The target is the exodeoxyribonuclease 7 large subunit from Tetrasphaera japonica, possibly a single domain of it.

Target sequence: MLADPTAYLRSQRESIAALRRSGHRSAATLAARERTRVEHLAAQLRLLSPQSTLDRGYAIVSQVDGTVVRDPAELEVDEVLRVLVAQGDFGVRTLGMPDDGSAVSPV

Starting binder: SPLSEEELVELAEEILAEARRLARELPEVPPGAQPYLVGVDAEDQTIFFIMPYPVFRAAQERYPGLEVSLMVEDENGFPPAFARFRAN

Predicted complex (target, then binder):
């Protein structure tokens, strides 16, 4: 029964590999759970205090479909946005970029 | 060395306070046309605002990292600007 020491070593290596795979799956699962917990907590904090954020002088800018906008660089010209502030909301319409050296003076 | 999100918020509120002071002082800015903070992005080291364009022009003197992203107008035809500040 000890005629094949290579088979024994192969069996031991397979057992070690299985343990390593199990450990790697466990670590990835724990990391994913922790990321999910953090994301849920962050979302809950935003839901619990939206008025407090607006009271600090923040605005929430959104497209007509409700998509929140932070950087408007990808928006179309003549697009309507909603700007929510502490006092309520108002609409704005996109004009485009100002020209260098040209006055954008629509006053 | 990149700023943390908390440090970016602190800087954003400093810039916002100055922009709001300018909005009160500049005669071409109507009452109620205030600057607002839209958000921060720690990954891009960027702060986003919406403010009246005359305020942006004046604030840019003190904060050269301010850039216009897009011009907008409200119902009254006063053109606020989306601005960003690069902290890097």
């Amino acid at each position: 029964m000890l005629a094949d020491p290579t088979a024994y070593l192969r069996s031991q290596r397979e057992s070690i590999a299985a343990l390593r795979r199990s450990g790697h799956r466990s670590a990835a699962t724990l990391a994913a759970r922790e990321r999910t917990r953090v994301e849920h907590l962050a979302a809950q904090l935003r839901l619990l205090s939206p008025q407090s954020t607006l009271d600090r002088g923040y605005a929430i800018v959104s497209q007509v479909d409700g998509t929140v906008v932070r950087d408007p660089a990808e928006l179309e010209v003549d697009e309507v946005l909603r700007v929510l502030v502490a006092q309520g909301d108002f609409g704005v319409r996109t004009l485009g970029m100002p020209d260098d050296g040209s006055a954008v003076s629509p006053v | 060395s990149p700023l943390s999100e908390e440090e970016l918020v602190e800087l954003a509120e400093e810039i916002l306070a100055e922009a709001r002071r300018l909005a009160r002082e500049l005669p071409e800015v109507p009452p109620g046309a205030q600057p607002y903070l839209v958000g921060v992005d720690a990954e891009d080291q960027t702060i986003f605002f919406i403010m009246p364009y005359p305020v942006f022009r004046a604030a840019q003197e003190r904060y050269p990292g301010l850039e216009v992203s897009l011009m907008v107008e409200d119902e009254n035809g006063f053109p606020p600007a989306f601005a960003r500040f690069r902290a890097n």

All structures and binding outcomes here are computed predictions, and none has been measured experimentally.

## Variant 1: G39->N

With G39->N in the binder's first strand, predicted binding is stronger. Glycine makes no persistent contact, whereas asparagine lies against target R70 and hydrogen-bonds to its backbone. This seems to outweigh losing the salt bridge between binder D41 and that arginine. The variant becomes the baseline.

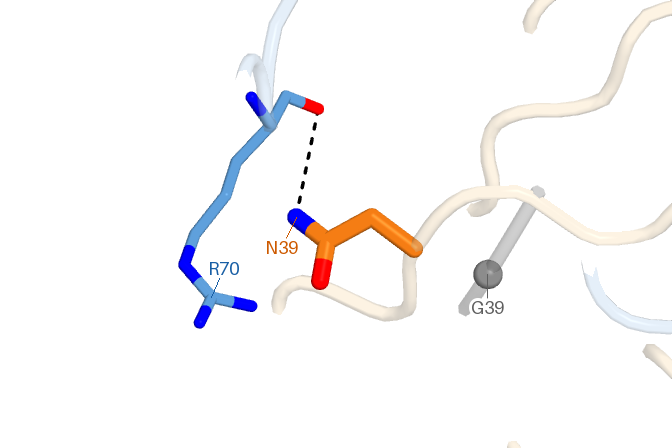
G39->N beside target R70, with the old side chain gray, the new one orange and target residues blue. These views use one predicted model apiece and draw its polar contacts as dashes; only those that persist from model to model count as bonds in the text.

## Variant 2: Q60->R and L70->Q

This pair makes a better predicted binder. Position 60, in the second helix, has no lasting target contact as either residue. In the third strand, L70 rests against target P72, L75, T94 and G96; glutamine keeps the P72 contact and hydrogen-bonds to the backbone of L75 and G96. Binder S69 also gains contact with target A73, and binder E73 a salt bridge to target R93. An amide satisfying backbone groups is the likelier cause, though it is not tested alone. Both replacements enter the baseline.

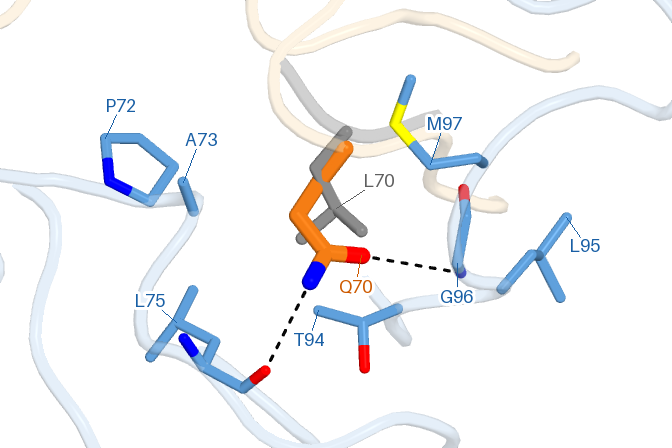
L70->Q among target P72, L75, T94 and G96.

## Variant 3: V9->W and E73->I

Predicted binding is much weaker, and the binder cannot be placed reliably. In the baseline, V9 on the first helix only grazes target R56 and Y58. E73, on the third strand, pairs backbone to backbone with target R93, forms a salt bridge with it and lies against L95. Either the lost charge or the bulky tryptophan could be responsible, and neither is kept.

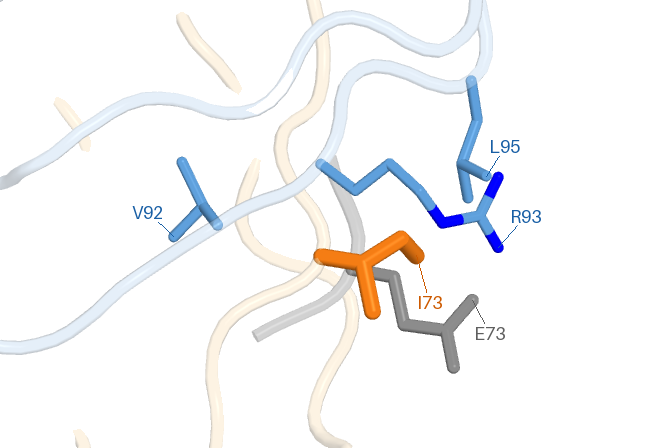
E73->I laid onto the baseline pose, near target V92, R93 and L95.

## Variant 4: V68->A

The predicted effect of V68->A is strongly negative. This third-strand valine sits against target P98, while alanine merely brushes M97. Binder Y36 loses a hydrogen bond to target Q87, and binder E13 gains one to Y58. The lost nonpolar contact may matter, as may valine's greater preference for strands. V68 stays.

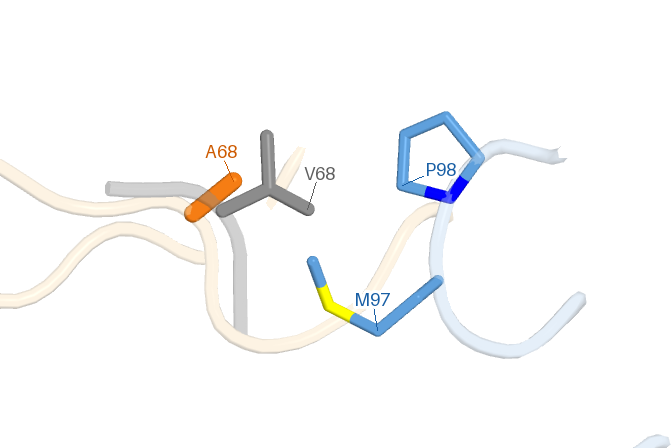
V68->A next to target M97 and P98.

## Variant 5: V72->L

V72->L gives a far poorer predicted binder, with no dependable pose. Valine in the third strand nestles against target V92, R93 and T94. Leucine is longer and branches differently, but these contacts do not explain so large a drop. The baseline is unchanged.

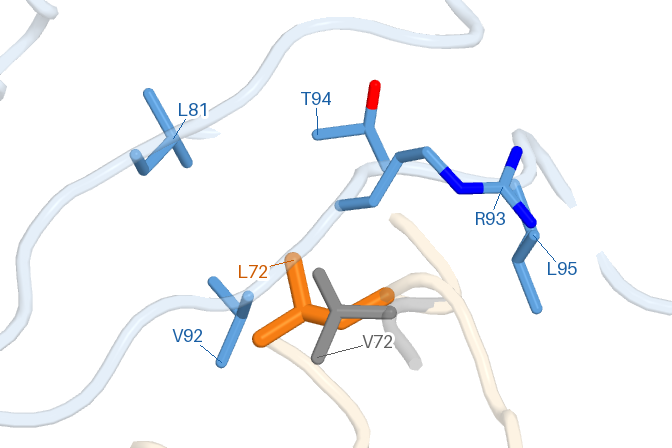
V72->L laid onto the baseline pose, among target L81, V92, T94 and L95.

## Variant 6: Q34->E and E75->A

Together these loop replacements are predicted to bind far more weakly, leaving the pose uncertain. Binder Q34 only skims target Q87, whereas E75 lies against target G91 and hydrogen-bonds to its backbone through both main chain and side chain. Alanine may cover that spot poorly, but the new charge at 34 could equally be at fault. Both are dropped.

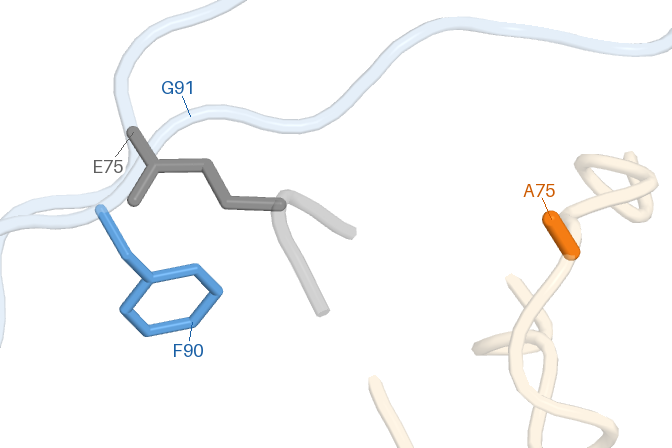
E75->A laid onto the baseline pose, beside target F90 and G91.

## Variant 7: V9->E

Predicted binding is essentially unchanged by V9->E. Valine grazes target R56 and Y58, and glutamate only Y58, forming no salt bridge with the arginine. Binder Q70 adds a hydrogen bond to the backbone of target P72, without evident benefit. The baseline keeps V9.

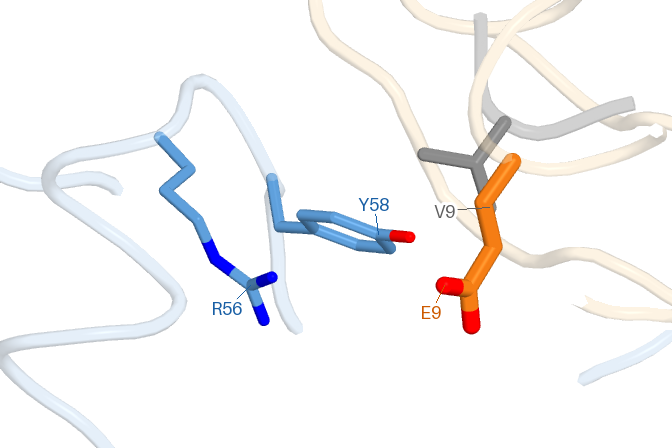
V9->E near target R56 and Y58.

## Variant 8: V9->E and A42->P

The predicted effect of this combination is about neutral. E9 gives up valine's faint contacts, and loop position 42 stays clear of the target as either alanine or proline. Neither site appears to contribute much, and the baseline stands.

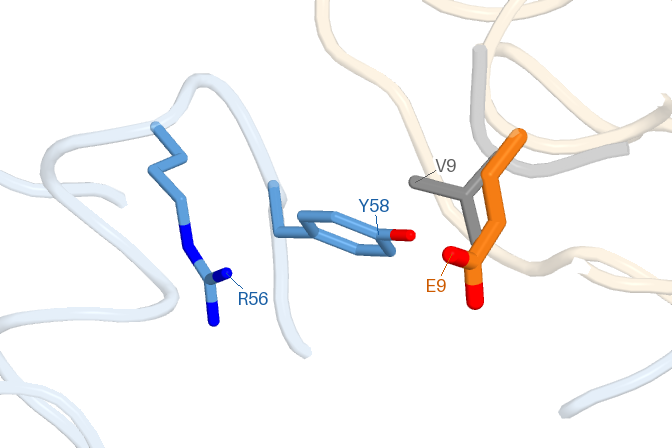
V9->E with target R56 and Y58.

## Variant 9: R20->V and E73->N

This variant is a much poorer predicted binder and has no reliable pose. R20, in the first helix, has only glancing contact with target G57. Asparagine at 73 is shorter than glutamate and uncharged, so it cannot keep the salt bridge to target R93. Suspicion falls on position 73, although R20 might help the binder's own fold. Neither replacement is retained.

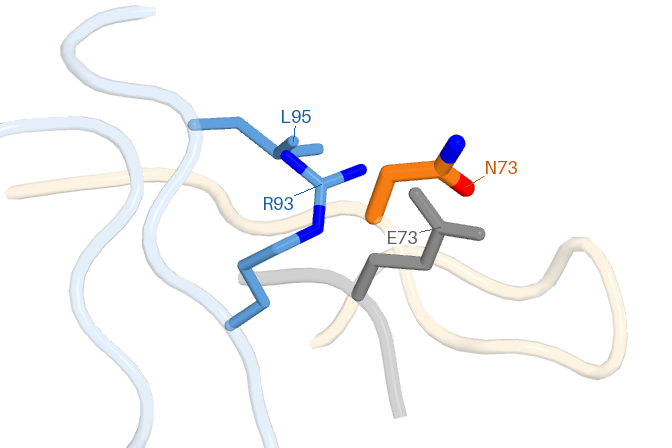
E73->N laid onto the baseline pose, near target R93 and L95.

## Variant 10: F48->L

F48->L leaves predicted binding about where it was. The second-strand phenylalanine covers target D71 and P72, and leucine reaches only P72. Binder S69 and Q70 gain hydrogen bonds to the target backbone, while Y36, N39 and S69 each give up a contact. An aromatic ring seems unnecessary here, but F48 remains.

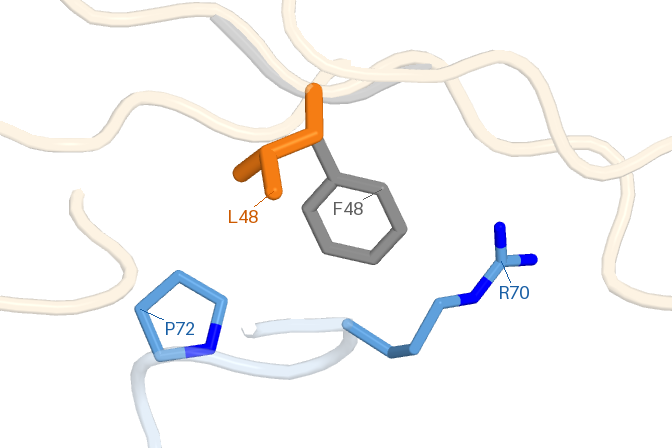
F48->L near target R70 and P72, with the old binder laid onto the new pose.

## Variant 11: E73->F and E75->D

Predicted binding is far weaker with this pair, and no trustworthy pose emerges. Phenylalanine removes the charge facing target R93, and aspartate shortens the side chain that reaches the backbone of target G91. Every variant that replaces E73 fares badly, though each carries a second change. Both glutamates stay.

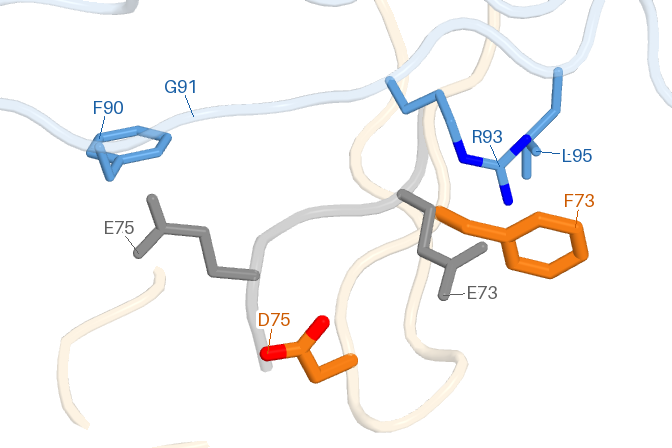
E73->F and E75->D laid onto the baseline pose, along target F90, G91, R93 and L95.

## Variant 12: E67->G and E75->L

These replacements yield a comparable predicted binder. E67, in the third strand, has no regular partner, and glycine just brushes target V104. L75 loses glutamate's side-chain hydrogen bond but still lies against target G91 and pairs with its backbone. Position 75 therefore seems not to require a charge. The baseline holds.

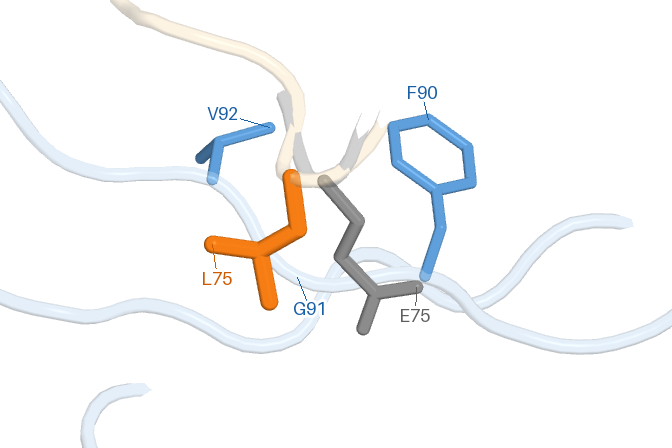
E75->L beside target F90, G91 and V92.

## Variant 13: V9->E and S69->Q

The pair is predicted to bind much more weakly, without a well-defined pose. Since V9->E is neutral alone, S69->Q is the probable cause. The small third-strand serine sits against target A73, where glutamine may be too long to fit. Neither is adopted.

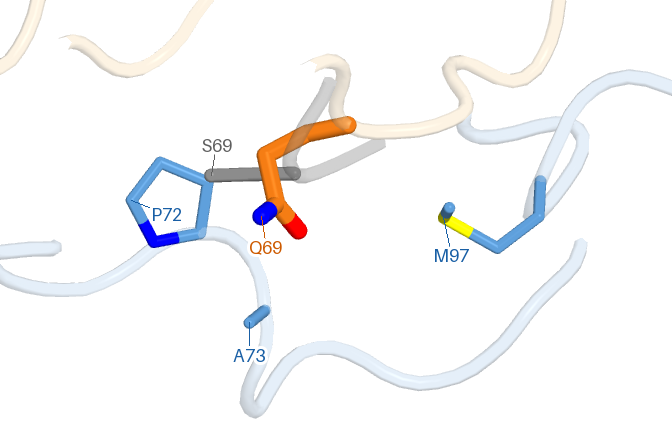
S69->Q laid onto the baseline pose, near target P72, A73 and M97.

## Variant 14: F48->M and E67->M

Predicted binding hardly moves with the two methionines. M48 keeps target P72 but loses D71. M67, unlike glutamate, lies along target S102, A103 and V104, and binder Y53, F56 and R60 also engage this tail. Meanwhile binder N39 lets go of target R70, and S69 of A73. Gains and losses may cancel, or the tail may offer little. The baseline stays.

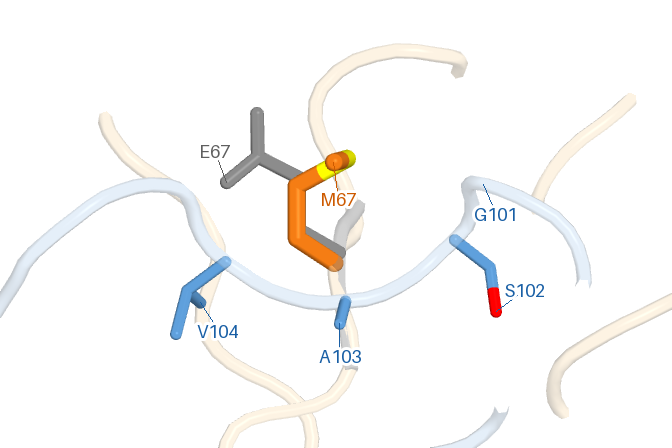
E67->M along target G101 to V104.

## Variant 15: V9->E and P80->W

This variant is predicted to bind more tightly. E9 again only grazes target Y58. In the fourth strand, P80 makes no sustained contact, whereas tryptophan rests against target F90. Binder E75 gains a salt bridge to target R82, and binder M71 and F82 add packing on L95 and V69, respectively. Hydrogen bonds from binder Y36 and N39 are lost, as is the packing of S69 on target A73. With V9->E neutral alone, the new aromatic contact probably drives the gain. Both replacements join the baseline.

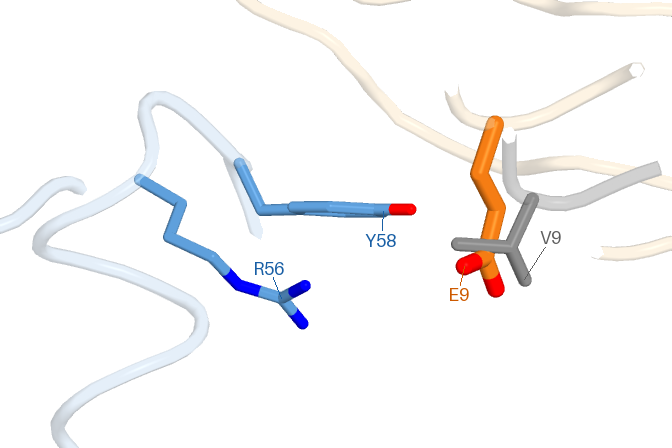
V9->E alongside target R56 and Y58.

## Variant 16: V72->L

On this baseline, V72->L has little predicted effect. Leucine keeps valine's contacts with target V92 and T94 but not R93. Binder F82 gains contact with target L75, while binder E75 loses its side-chain hydrogen bond to G91. The site can evidently take leucine, so the drop in variant 5 seems to depend on context; perhaps W80 now steadies the pose. V72 is kept.

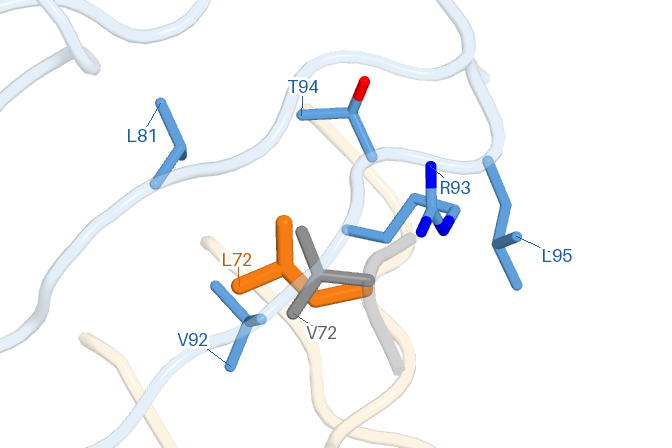
V72->L among target L81, V92, T94 and L95.

## What the target wants

The best design is variant 15, a far better predicted binder than the start, carrying V9->E, G39->N, Q60->R, L70->Q and P80->W.

Its sequence: SPLSEEELEELAEEILAEARRLARELPEVPPGAQPYLVNVDAEDQTIFFIMPYPVFRAARERYPGLEVSQMVEDENGFPWAFARFRAN

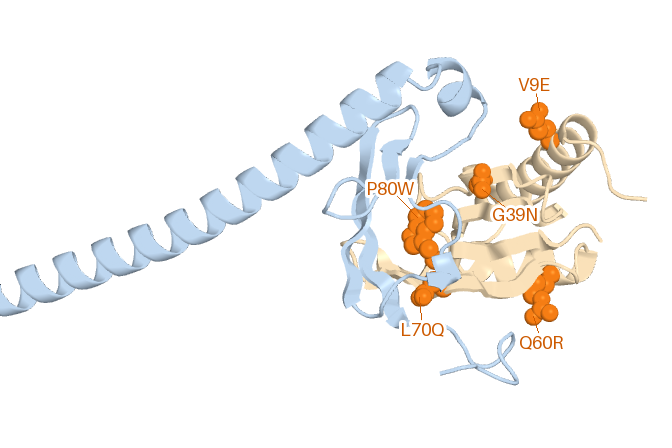
The final complex, with the target pale blue, the binder pale orange and side chains that differ from the start as orange spheres.

The predictions favor a binder that pairs backbone to backbone with the target along two edges: binder L37 with target G57 and A59, and binder M71 and E73 with target R93, L95 and G96. Nonpolar side chains support this pairing, with binder Y36, V38 and F82 covering target A59, V85 and V61, V68 against P98, and V72 against V92 and T94. Binder position 48 needs only a sizeable hydrophobic residue on target P72.

The predicted gains come with asparagine at binder 39 beside target R70, glutamine at 70 reaching the target backbone, and tryptophan at 80 against target F90. The results also favor a small residue at 69, glutamate at 73 and, more tentatively, glutamate or leucine at 75. Shrinking V68, enlarging S69 and replacing E73 are best avoided. Leucine at 72 is at best neutral, and extra contact with the target's tail brings no net predicted benefit.